Editing a minibinder against the flagellar regulator FlhD

The target is FlhD, a flagellar transcriptional regulator from Methylocaldum.

Target sequence: METDNTDIYEMNLGYLIKAREMVMSGRPHQAMVKLGLTPDAVRLLPAIPIRRLQTIAQRDMLCFAPRFAPGCWREILMGGSKLSDEDSARRLILLVGGGSNGVPARQ

Starting binder sequence: STREEVERLIAETFEPETAEIFIGAARAIIEDMASEEELADKYDLAEAFVLYITGNAPPELRDKVRRDLAKLLLRVIEEMLQ

Backbone model:
Amino acid sequence: METDNTDIYEMNLGYLIKAREMVMSGRPHQAMVKLGLTPDAVRLLPAIPIRRLQTIAQRDMLCFAPRFAPGCWREILMGGSKLSDEDSARRLILLVGGGSNGVPARQ
Amino acid sequence: STREEVERLIAETFEPETAEIFIGAARAIIEDMASEEELADKYDLAEAFVLYITGNAPPELRDKVRRDLAKLLLRVIEEMLQ
């Protein structure tokens, strides 16, 4: 059974409306970092009418992507509520390369 | 201070207008990190910021920015815990 295009539309619109609301409520930097918006998008969103957001949202694909790396899905989905402070710290530490832990390809 | 080092890294990485915007983001995100009660949430927010800034950096600087910014934010979090 084919996926209803209406569900993709609603997800896209929800994302765009949330982004606009964050910017208009004085949280443009959080919209950039938490939702992945560029500075240009943050600057433009307050002036965009809702009907235009509806037009932009009408796609067969999401207008955003999950930030999880392709190899991380199993850990994220199977880890559940057992994720620890050490797991979160490890992800940030893994972004440190070259200077402190050696070659980025191996540890 | 470590915050000043974060701002200097951004200023060195981006054109002045863009740097001003991303320095503003650094200040806001570090305040949000301080407000998070759970340590995991501080780390998650720092990771999001590192990836965001890195993705916007010139391609030739991305490895350096990722490495240096992650290291600095780890230090910011350690200072928050003292």

Every structure and every effect described here is computed by a structure prediction model, not measured, and real binding may differ.

Problem: A40 sits on helix 3 of the binder. Its backbone hydrogen-bonds to the target's D85, and its small side chain rests against the same residue. What happens with A40K, which puts a long, positively charged side chain there?

Solution: The mutant outperforms the starting design in silico and becomes the best design so far. K40 keeps the backbone hydrogen bond to D85 and also reaches the target's L83. A likely reason is charge: lysine is positive and D85 is negative, whereas alanine offers neither charge nor reach.

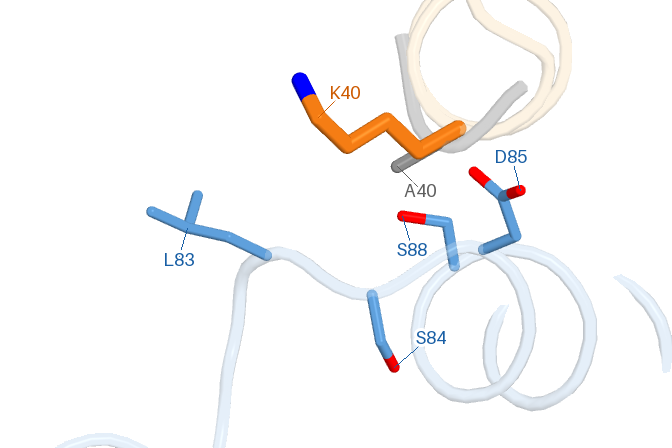
Close-up of A40K, with the old side chain in gray, the new one in orange and the target's L83, S84, D85 and S88 in blue. Here and below, any dashes link polar atoms that lie close in one sampled model; the description keeps to bonds found in a majority of the models.

Problem: The same position can test whether length alone is enough. K40 now lies against the target's L83 and D85, with its backbone still bonded to D85. What does K40L do, swapping the charged chain for a greasy one?

Solution: This mutant comes out behind in the prediction, so K40 stays. L40 still touches L83 and keeps the backbone hydrogen bond, but its side chain no longer rests on D85. Leucine has no charge to offer an acidic neighbor, which probably accounts for the loss.

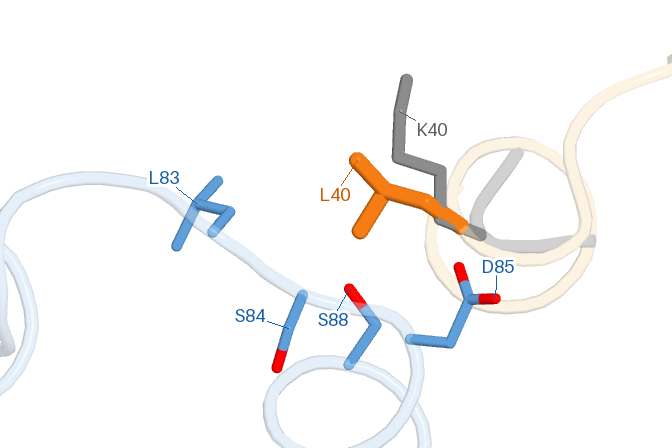
Close-up of K40L beside the target's L83, S84, D85 and S88.

Problem: Three edits come together: L45F, Y52H and D63N. On helix 3, L45 touches the target's K34, while Y52 lies against M32, V33 and G36 and its side chain hydrogen-bonds to the backbone of L37. D63, on helix 4, has no steady contact with the target. Can the interface absorb all three?

Solution: The mutant is predicted to be severely damaging, and the best design so far is unchanged. The model no longer places the binder with confidence, so there are no new contacts to interpret. Y52H may matter most, since histidine is smaller and more polar than tyrosine, but the three edits are not separated.

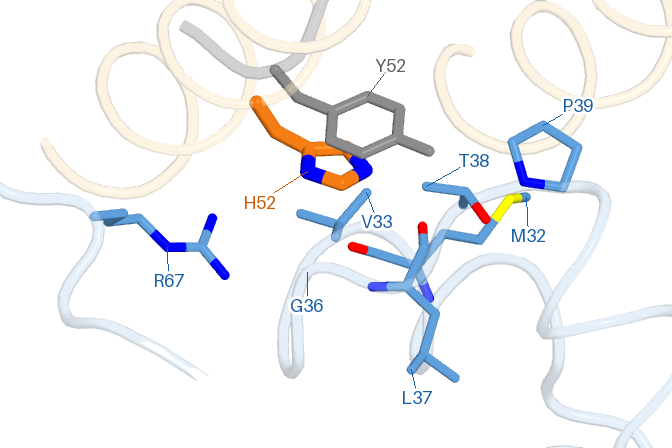
Close-up of Y52H near the target's M32, V33, G36, L37, T38, P39 and R67.

Problem: The next mutant combines N56Y, R66Q and R67S. N56, at the end of helix 3, has no steady contact. On helix 4, the side chain of R66 hydrogen-bonds to the backbone of the target's L95 and also touches L95 and G98, while R67 lies against V96. What follows from adding one aromatic ring and removing two positive charges?

Solution: The prediction puts this mutant ahead, and all three edits are carried forward. Y56 now touches the target's P39. Q66 hydrogen-bonds to the backbone of L95 and G99, and S67 to the backbone of V96. Short polar side chains seem to suit this exposed backbone, and a tyrosine ring can rest well on a proline, though the share owed to each edit is unknown.

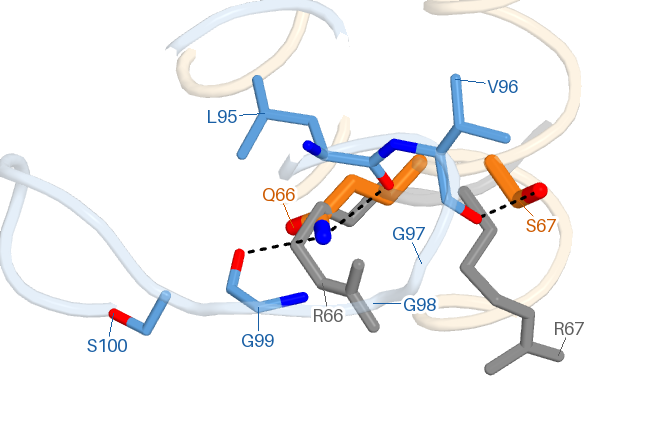
Close-up of R66Q and R67S along the target's L95, V96, G97, G98, G99 and S100.

Problem: Four edits arrive at once: D32N, K40R, A46V and R62N. D32, on helix 2, hydrogen-bonds to the target's Q30. K40 touches L83, S84 and D85, and A46, also on helix 3, sits against L92. R62, on helix 4, has no steady contact. Two of these edits look conservative, since arginine keeps the charge of lysine and valine stays greasy. Is the set safe?

Solution: It is not: the mutant underperforms by a wide margin in silico and is set aside. N32 has only a faint contact with Q30 and K34, and R40 keeps D85 but loses L83 and S84. V46 still meets L92. Elsewhere, Y52 loses V33 and Q66 loses its bond to L95. Losing the negative charge of D32 close to the target's K34 may contribute, but the edits cannot be told apart.

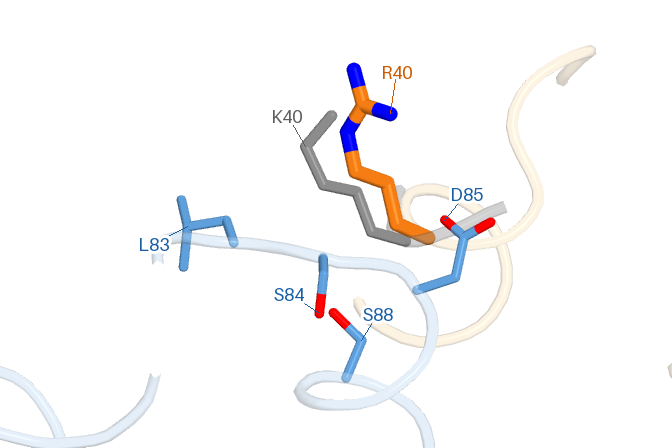
Close-up of K40R beside the target's L83, S84, D85 and S88.

Problem: Another four-part mutant joins A25E, D32E, K40F and L74Q. A25 lies against the target's H29 and D32 hydrogen-bonds to Q30, both from helix 2. K40 touches L83, S84 and D85, and L74, on helix 4, sits on L92 and I93. How does the interface respond?

Solution: The mutant is predicted to impair binding heavily, and the best design so far stands. Confidence in the binder's placement is lost, so the contacts cannot explain the result. One plausible factor is L74Q, which sets a polar side chain against two greasy target residues, but any of the four could be involved.

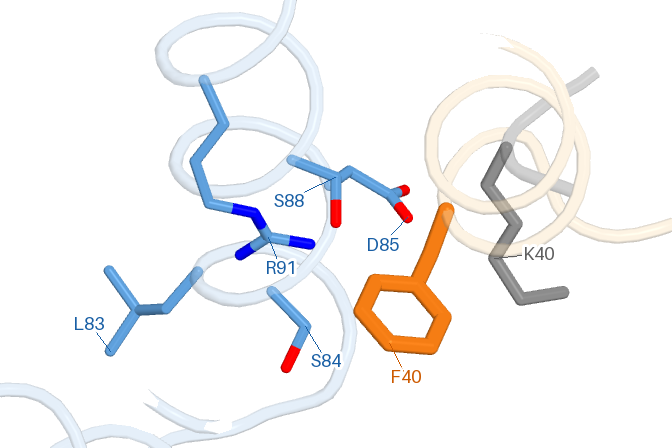
Close-up of K40F near the target's L83, S84, D85, S88 and R91.

Problem: Now A25V, K40H, F49S and L51K are made together. A25 touches the target's H29, and K40 touches L83, S84 and D85. Further along helix 3, F49 lies against V33, and L51 against L95 and V103. Two greasy residues become polar here. Does the exchange pay?

Solution: The mutant is predicted to be advantageous and becomes the best design so far, with all four edits kept. H40 adds a side-chain hydrogen bond to D85 while keeping the backbone one. V25 still meets H29, K51 still meets L95, and S49 has only a slight contact with V33. D32 trades Q30 for a salt bridge with the target's K34, while F22 loses M32. The second bond to D85 is a likely help, though no single edit can claim the gain.

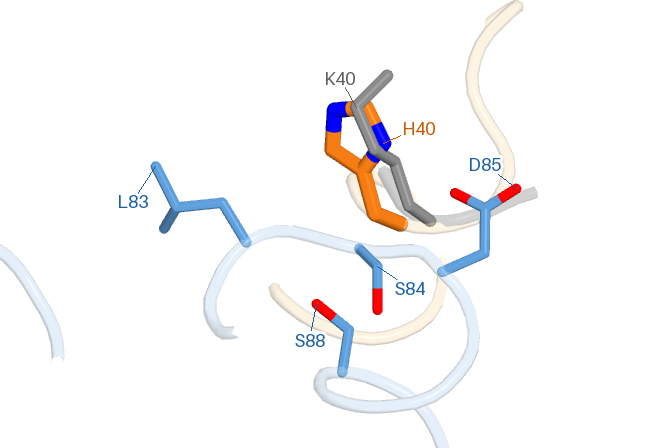
Close-up of K40H beside the target's L83, S84, D85 and S88.

Problem: The next mutant carries H40N, K51F, Y52I and A70S. H40 bonds to the target's D85 through both backbone and side chain, and K51 rests on L95. Y52 touches M32 and V33 and bonds to the backbone of L37, while A70, on helix 4, touches L95 and V96. What becomes of these contacts?

Solution: The mutant falls far behind in the prediction and is dropped. N40 still touches D85 but hydrogen-bonds to S88 instead. I52 has only weak contact with M32 and V33, and the bond to L37 is gone. F51 and S70 keep their neighbors, but D32 loses its salt bridge with K34. Isoleucine is greasy but cannot make tyrosine's side-chain hydrogen bond, which may explain part of the drop.

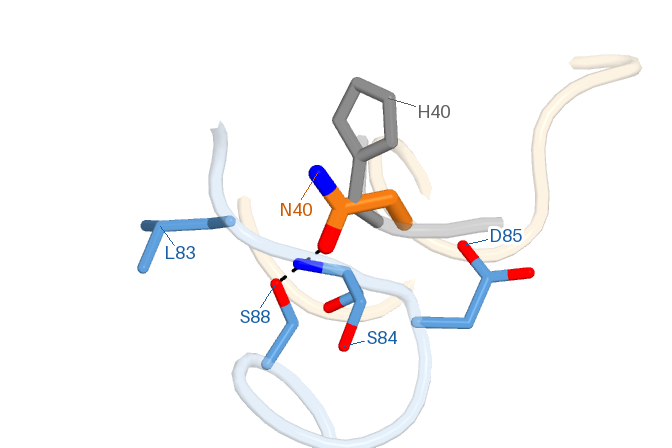
Close-up of H40N beside the target's L83, S84, D85 and S88.

Problem: What if the interface is given more bulk? A28F, L39Y, A46V and L74F are combined. A28, on helix 2, touches the target's H29, L39 touches D85, A46 touches L92, and L74 touches L92 and I93.

Solution: The mutant is predicted to be highly damaging, and the best design so far holds. F28 reaches Q30 as well as H29, but Y39 and V46 lose their contacts, F74 keeps only L92, and H40 lets go of D85 entirely. The added bulk probably cannot be fitted in without disturbing its surroundings, though which edit does the harm is unclear.

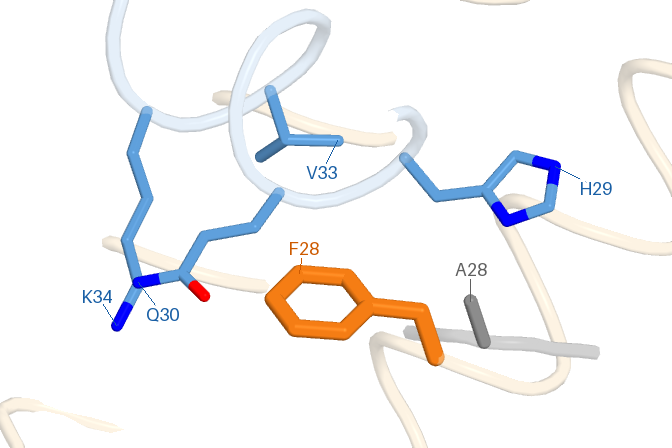
Close-up of A28F near the target's H29, Q30, V33 and K34.

Problem: E37D, L61K and D63E lie at places where the binder has no steady contact with the target: E37 in the loop before helix 3, L61 and D63 on helix 4. Do edits off the interface matter?

Solution: Together they are predicted to be harmless, with no real change in either direction, so the best design so far is kept as it is. None of the new side chains gains a steady contact, although Y56 picks up the target's Q107. With nothing touching the target at these positions, a flat result is unsurprising.

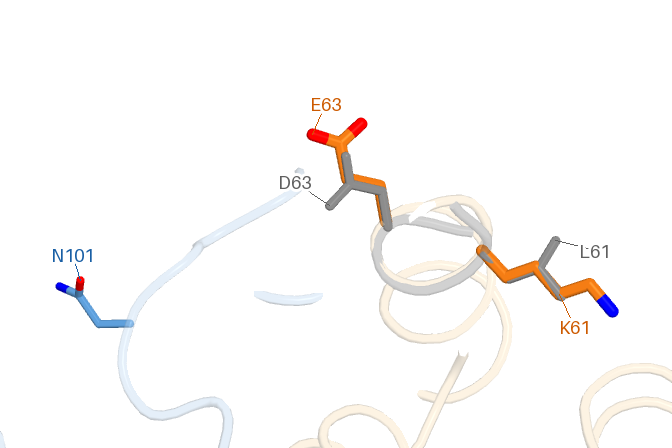
Close-up of L61K and D63E, with the target's N101 drawn.

Problem: E36L, R62L, D63N and Q66E form the next mutant. E36, in the loop, has only a faint contact with the target's K34, and R62 and D63 have no steady one. Q66 touches L95 and its side chain hydrogen-bonds to the backbone of G99. Is this group as quiet as it looks?

Solution: No, the mutant underperforms badly in silico and is not carried forward. The predicted placement is no longer trustworthy, so there are no contacts to compare. Q66E puts a negative charge where a neutral side chain had been bonding, which might hurt, but the other three edits remain possible causes.

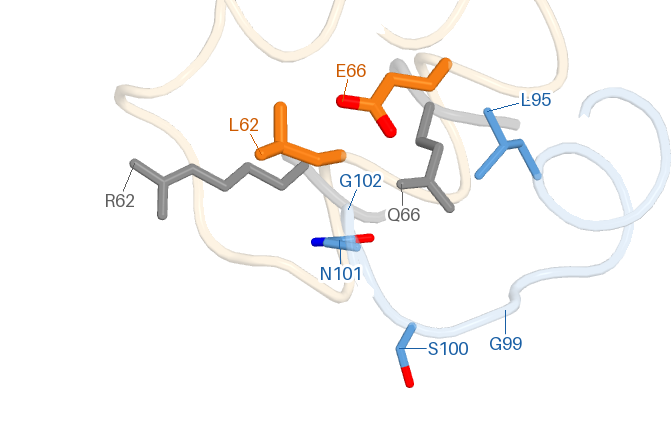
Close-up of R62L and Q66E, with the variant laid onto the earlier design's pose, near the target's L95, G99, S100, N101 and G102.

Problem: I21T, A48D, Y52V and D63N are tried together. I21, on helix 2, touches the target's M32 and P39. A48, on helix 3, has a slight contact with V33 and R67. Y52 touches M32 and V33 and bonds to the backbone of L37, and D63 has no steady contact. Can smaller or more polar side chains serve here?

Solution: The mutant is predicted to be very harmful, and the best design so far remains. T21 loses P39, V52 keeps V33 but loses both M32 and the bond to L37, and D48 gains nothing new. D32 also loses its salt bridge with K34, despite a few fresh contacts elsewhere on helix 2. Valine is smaller than tyrosine and cannot hydrogen-bond through its side chain, a probable part of the cost.

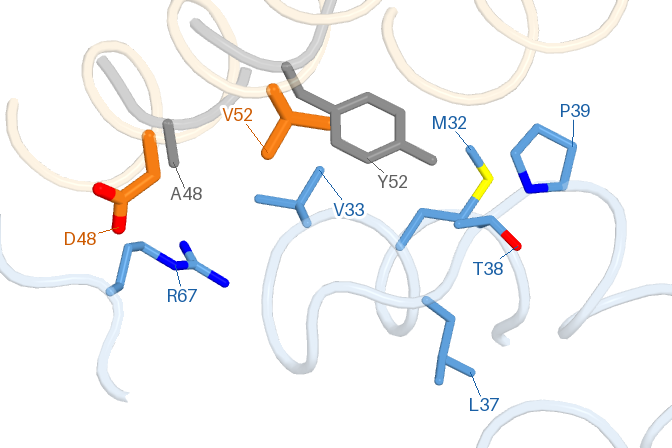
Close-up of A48D and Y52V near the target's M32, V33, L37, T38, P39 and R67.

Problem: V25A, H40A and R62A trim three side chains. V25 touches the target's H29, H40 bonds to D85 through backbone and side chain, and R62 has no steady contact. How much do the trimmed parts contribute?

Solution: A great deal, it seems, as the mutant comes out far behind in the prediction and is discarded. A25 still touches H29, and A40 keeps its backbone hydrogen bond to D85 but not the side-chain one. That lost bond is a likely factor, yet D32 and F22 gain contacts, so the contacts alone do not account for so large a drop.

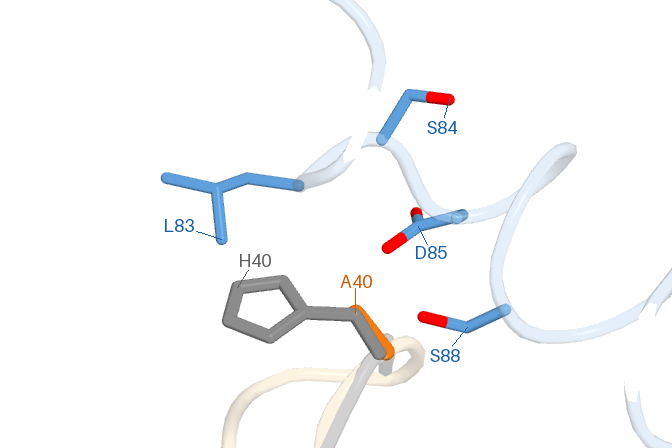
Close-up of H40A beside the target's L83, S84, D85 and S88.

Problem: E37D is now made by itself. E37 lies in the loop before helix 3 and has no steady contact with the target. Does shortening this acid by one carbon register?

Solution: The edit is tolerated in the prediction, with performance essentially level, and the best design so far is retained. D37 touches nothing on the target either. Q66 loses its hydrogen bond to G99 in this model, without a visible penalty. Keeping the same charge away from the interface plausibly changes little.

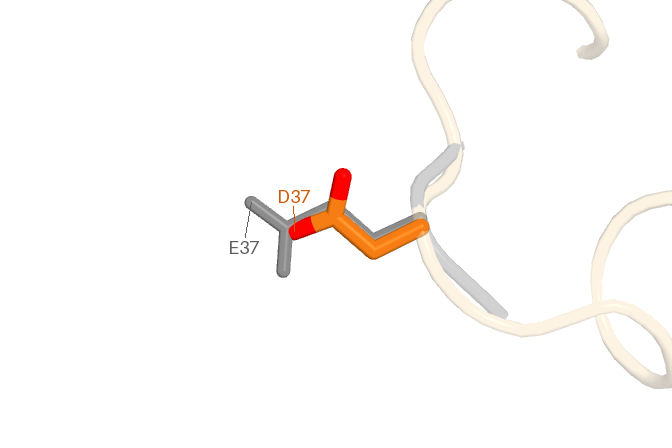
Close-up of E37D, where no target residue is close enough to be drawn.

Problem: A28M is also made alone. A28, on helix 2, touches the target's H29, and methionine is long, flexible and greasy. Does the extra reach help?

Solution: The edit is predicted to be harmful, and A28 stays. M28 touches Q30 and V33 as well as H29, so the contact list grows while the prediction worsens. The contacts do not explain this; crowding by the larger side chain is one possibility.

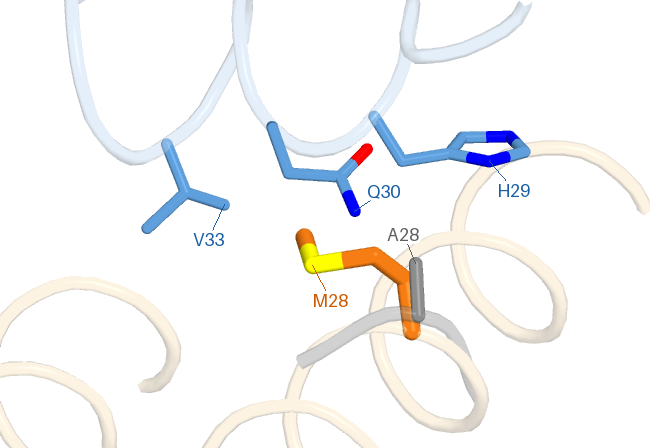
Close-up of A28M near the target's H29, Q30 and V33.

Problem: D63E, alone this time, lengthens an acid on helix 4 that has no steady contact with the target. Does it change anything?

Solution: The mutant performs about the same in silico, and D63 is kept. E63 makes no steady contact either, and the charge is the same, so a neutral result is what one would expect.

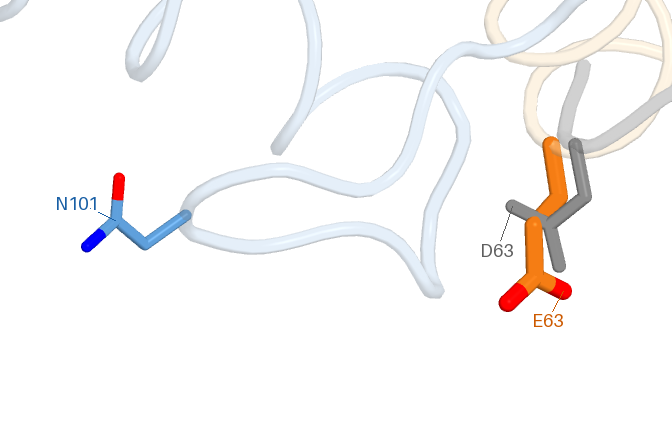
Close-up of D63E, with the target's N101 drawn.

The best design overall is therefore the one that combines A25V, A40H, F49S, L51K, N56Y, R66Q and R67S, and it is predicted to be far better than the starting design.

Final binder sequence: STREEVERLIAETFEPETAEIFIGVARAIIEDMASEEELHDKYDLAEASVKYITGYAPPELRDKVQSDLAKLLLRVIEEMLQ

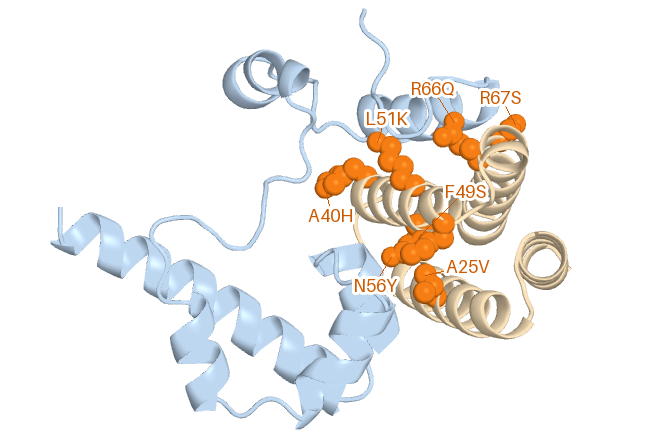
The whole final complex, with the target in pale blue, the binder in pale orange and the side chains that differ from the start as orange spheres.

What does this target want from a binder? The predictions favor a side chain at position 40 that can answer the acid D85. Lysine beats both alanine and leucine there in single edits, and histidine arrives in a winning group. Positive charge is not a guarantee, since arginine appears in a failing one. Position 52 is best left as tyrosine, which meets M32 and V33 and bonds to the backbone of L37: histidine, isoleucine and valine all appear in mutants that fall far behind, though never alone. Position 28 should stay small, as methionine alone is worse and phenylalanine sits in a failing group.

An aspartate at position 32 can face K34, and both asparagine and glutamate there come with large losses, again in company. Greasy residues at 21 and 74 suit M32, P39, L92 and I93, and the groups that alter them do poorly. Near L95, V96 and G99, glutamine at 66 and serine at 67 belong to a winning group, while glutamate at 66 belongs to a losing one. Tyrosine at 56, valine at 25 and lysine at 51 also arrive with gains, their separate shares unknown. Positions 37 and 63 accept a swap between aspartate and glutamate but offer no gain. Above all, the predictions advise against adding bulk or trading away polar partners merely to lengthen the list of contacts.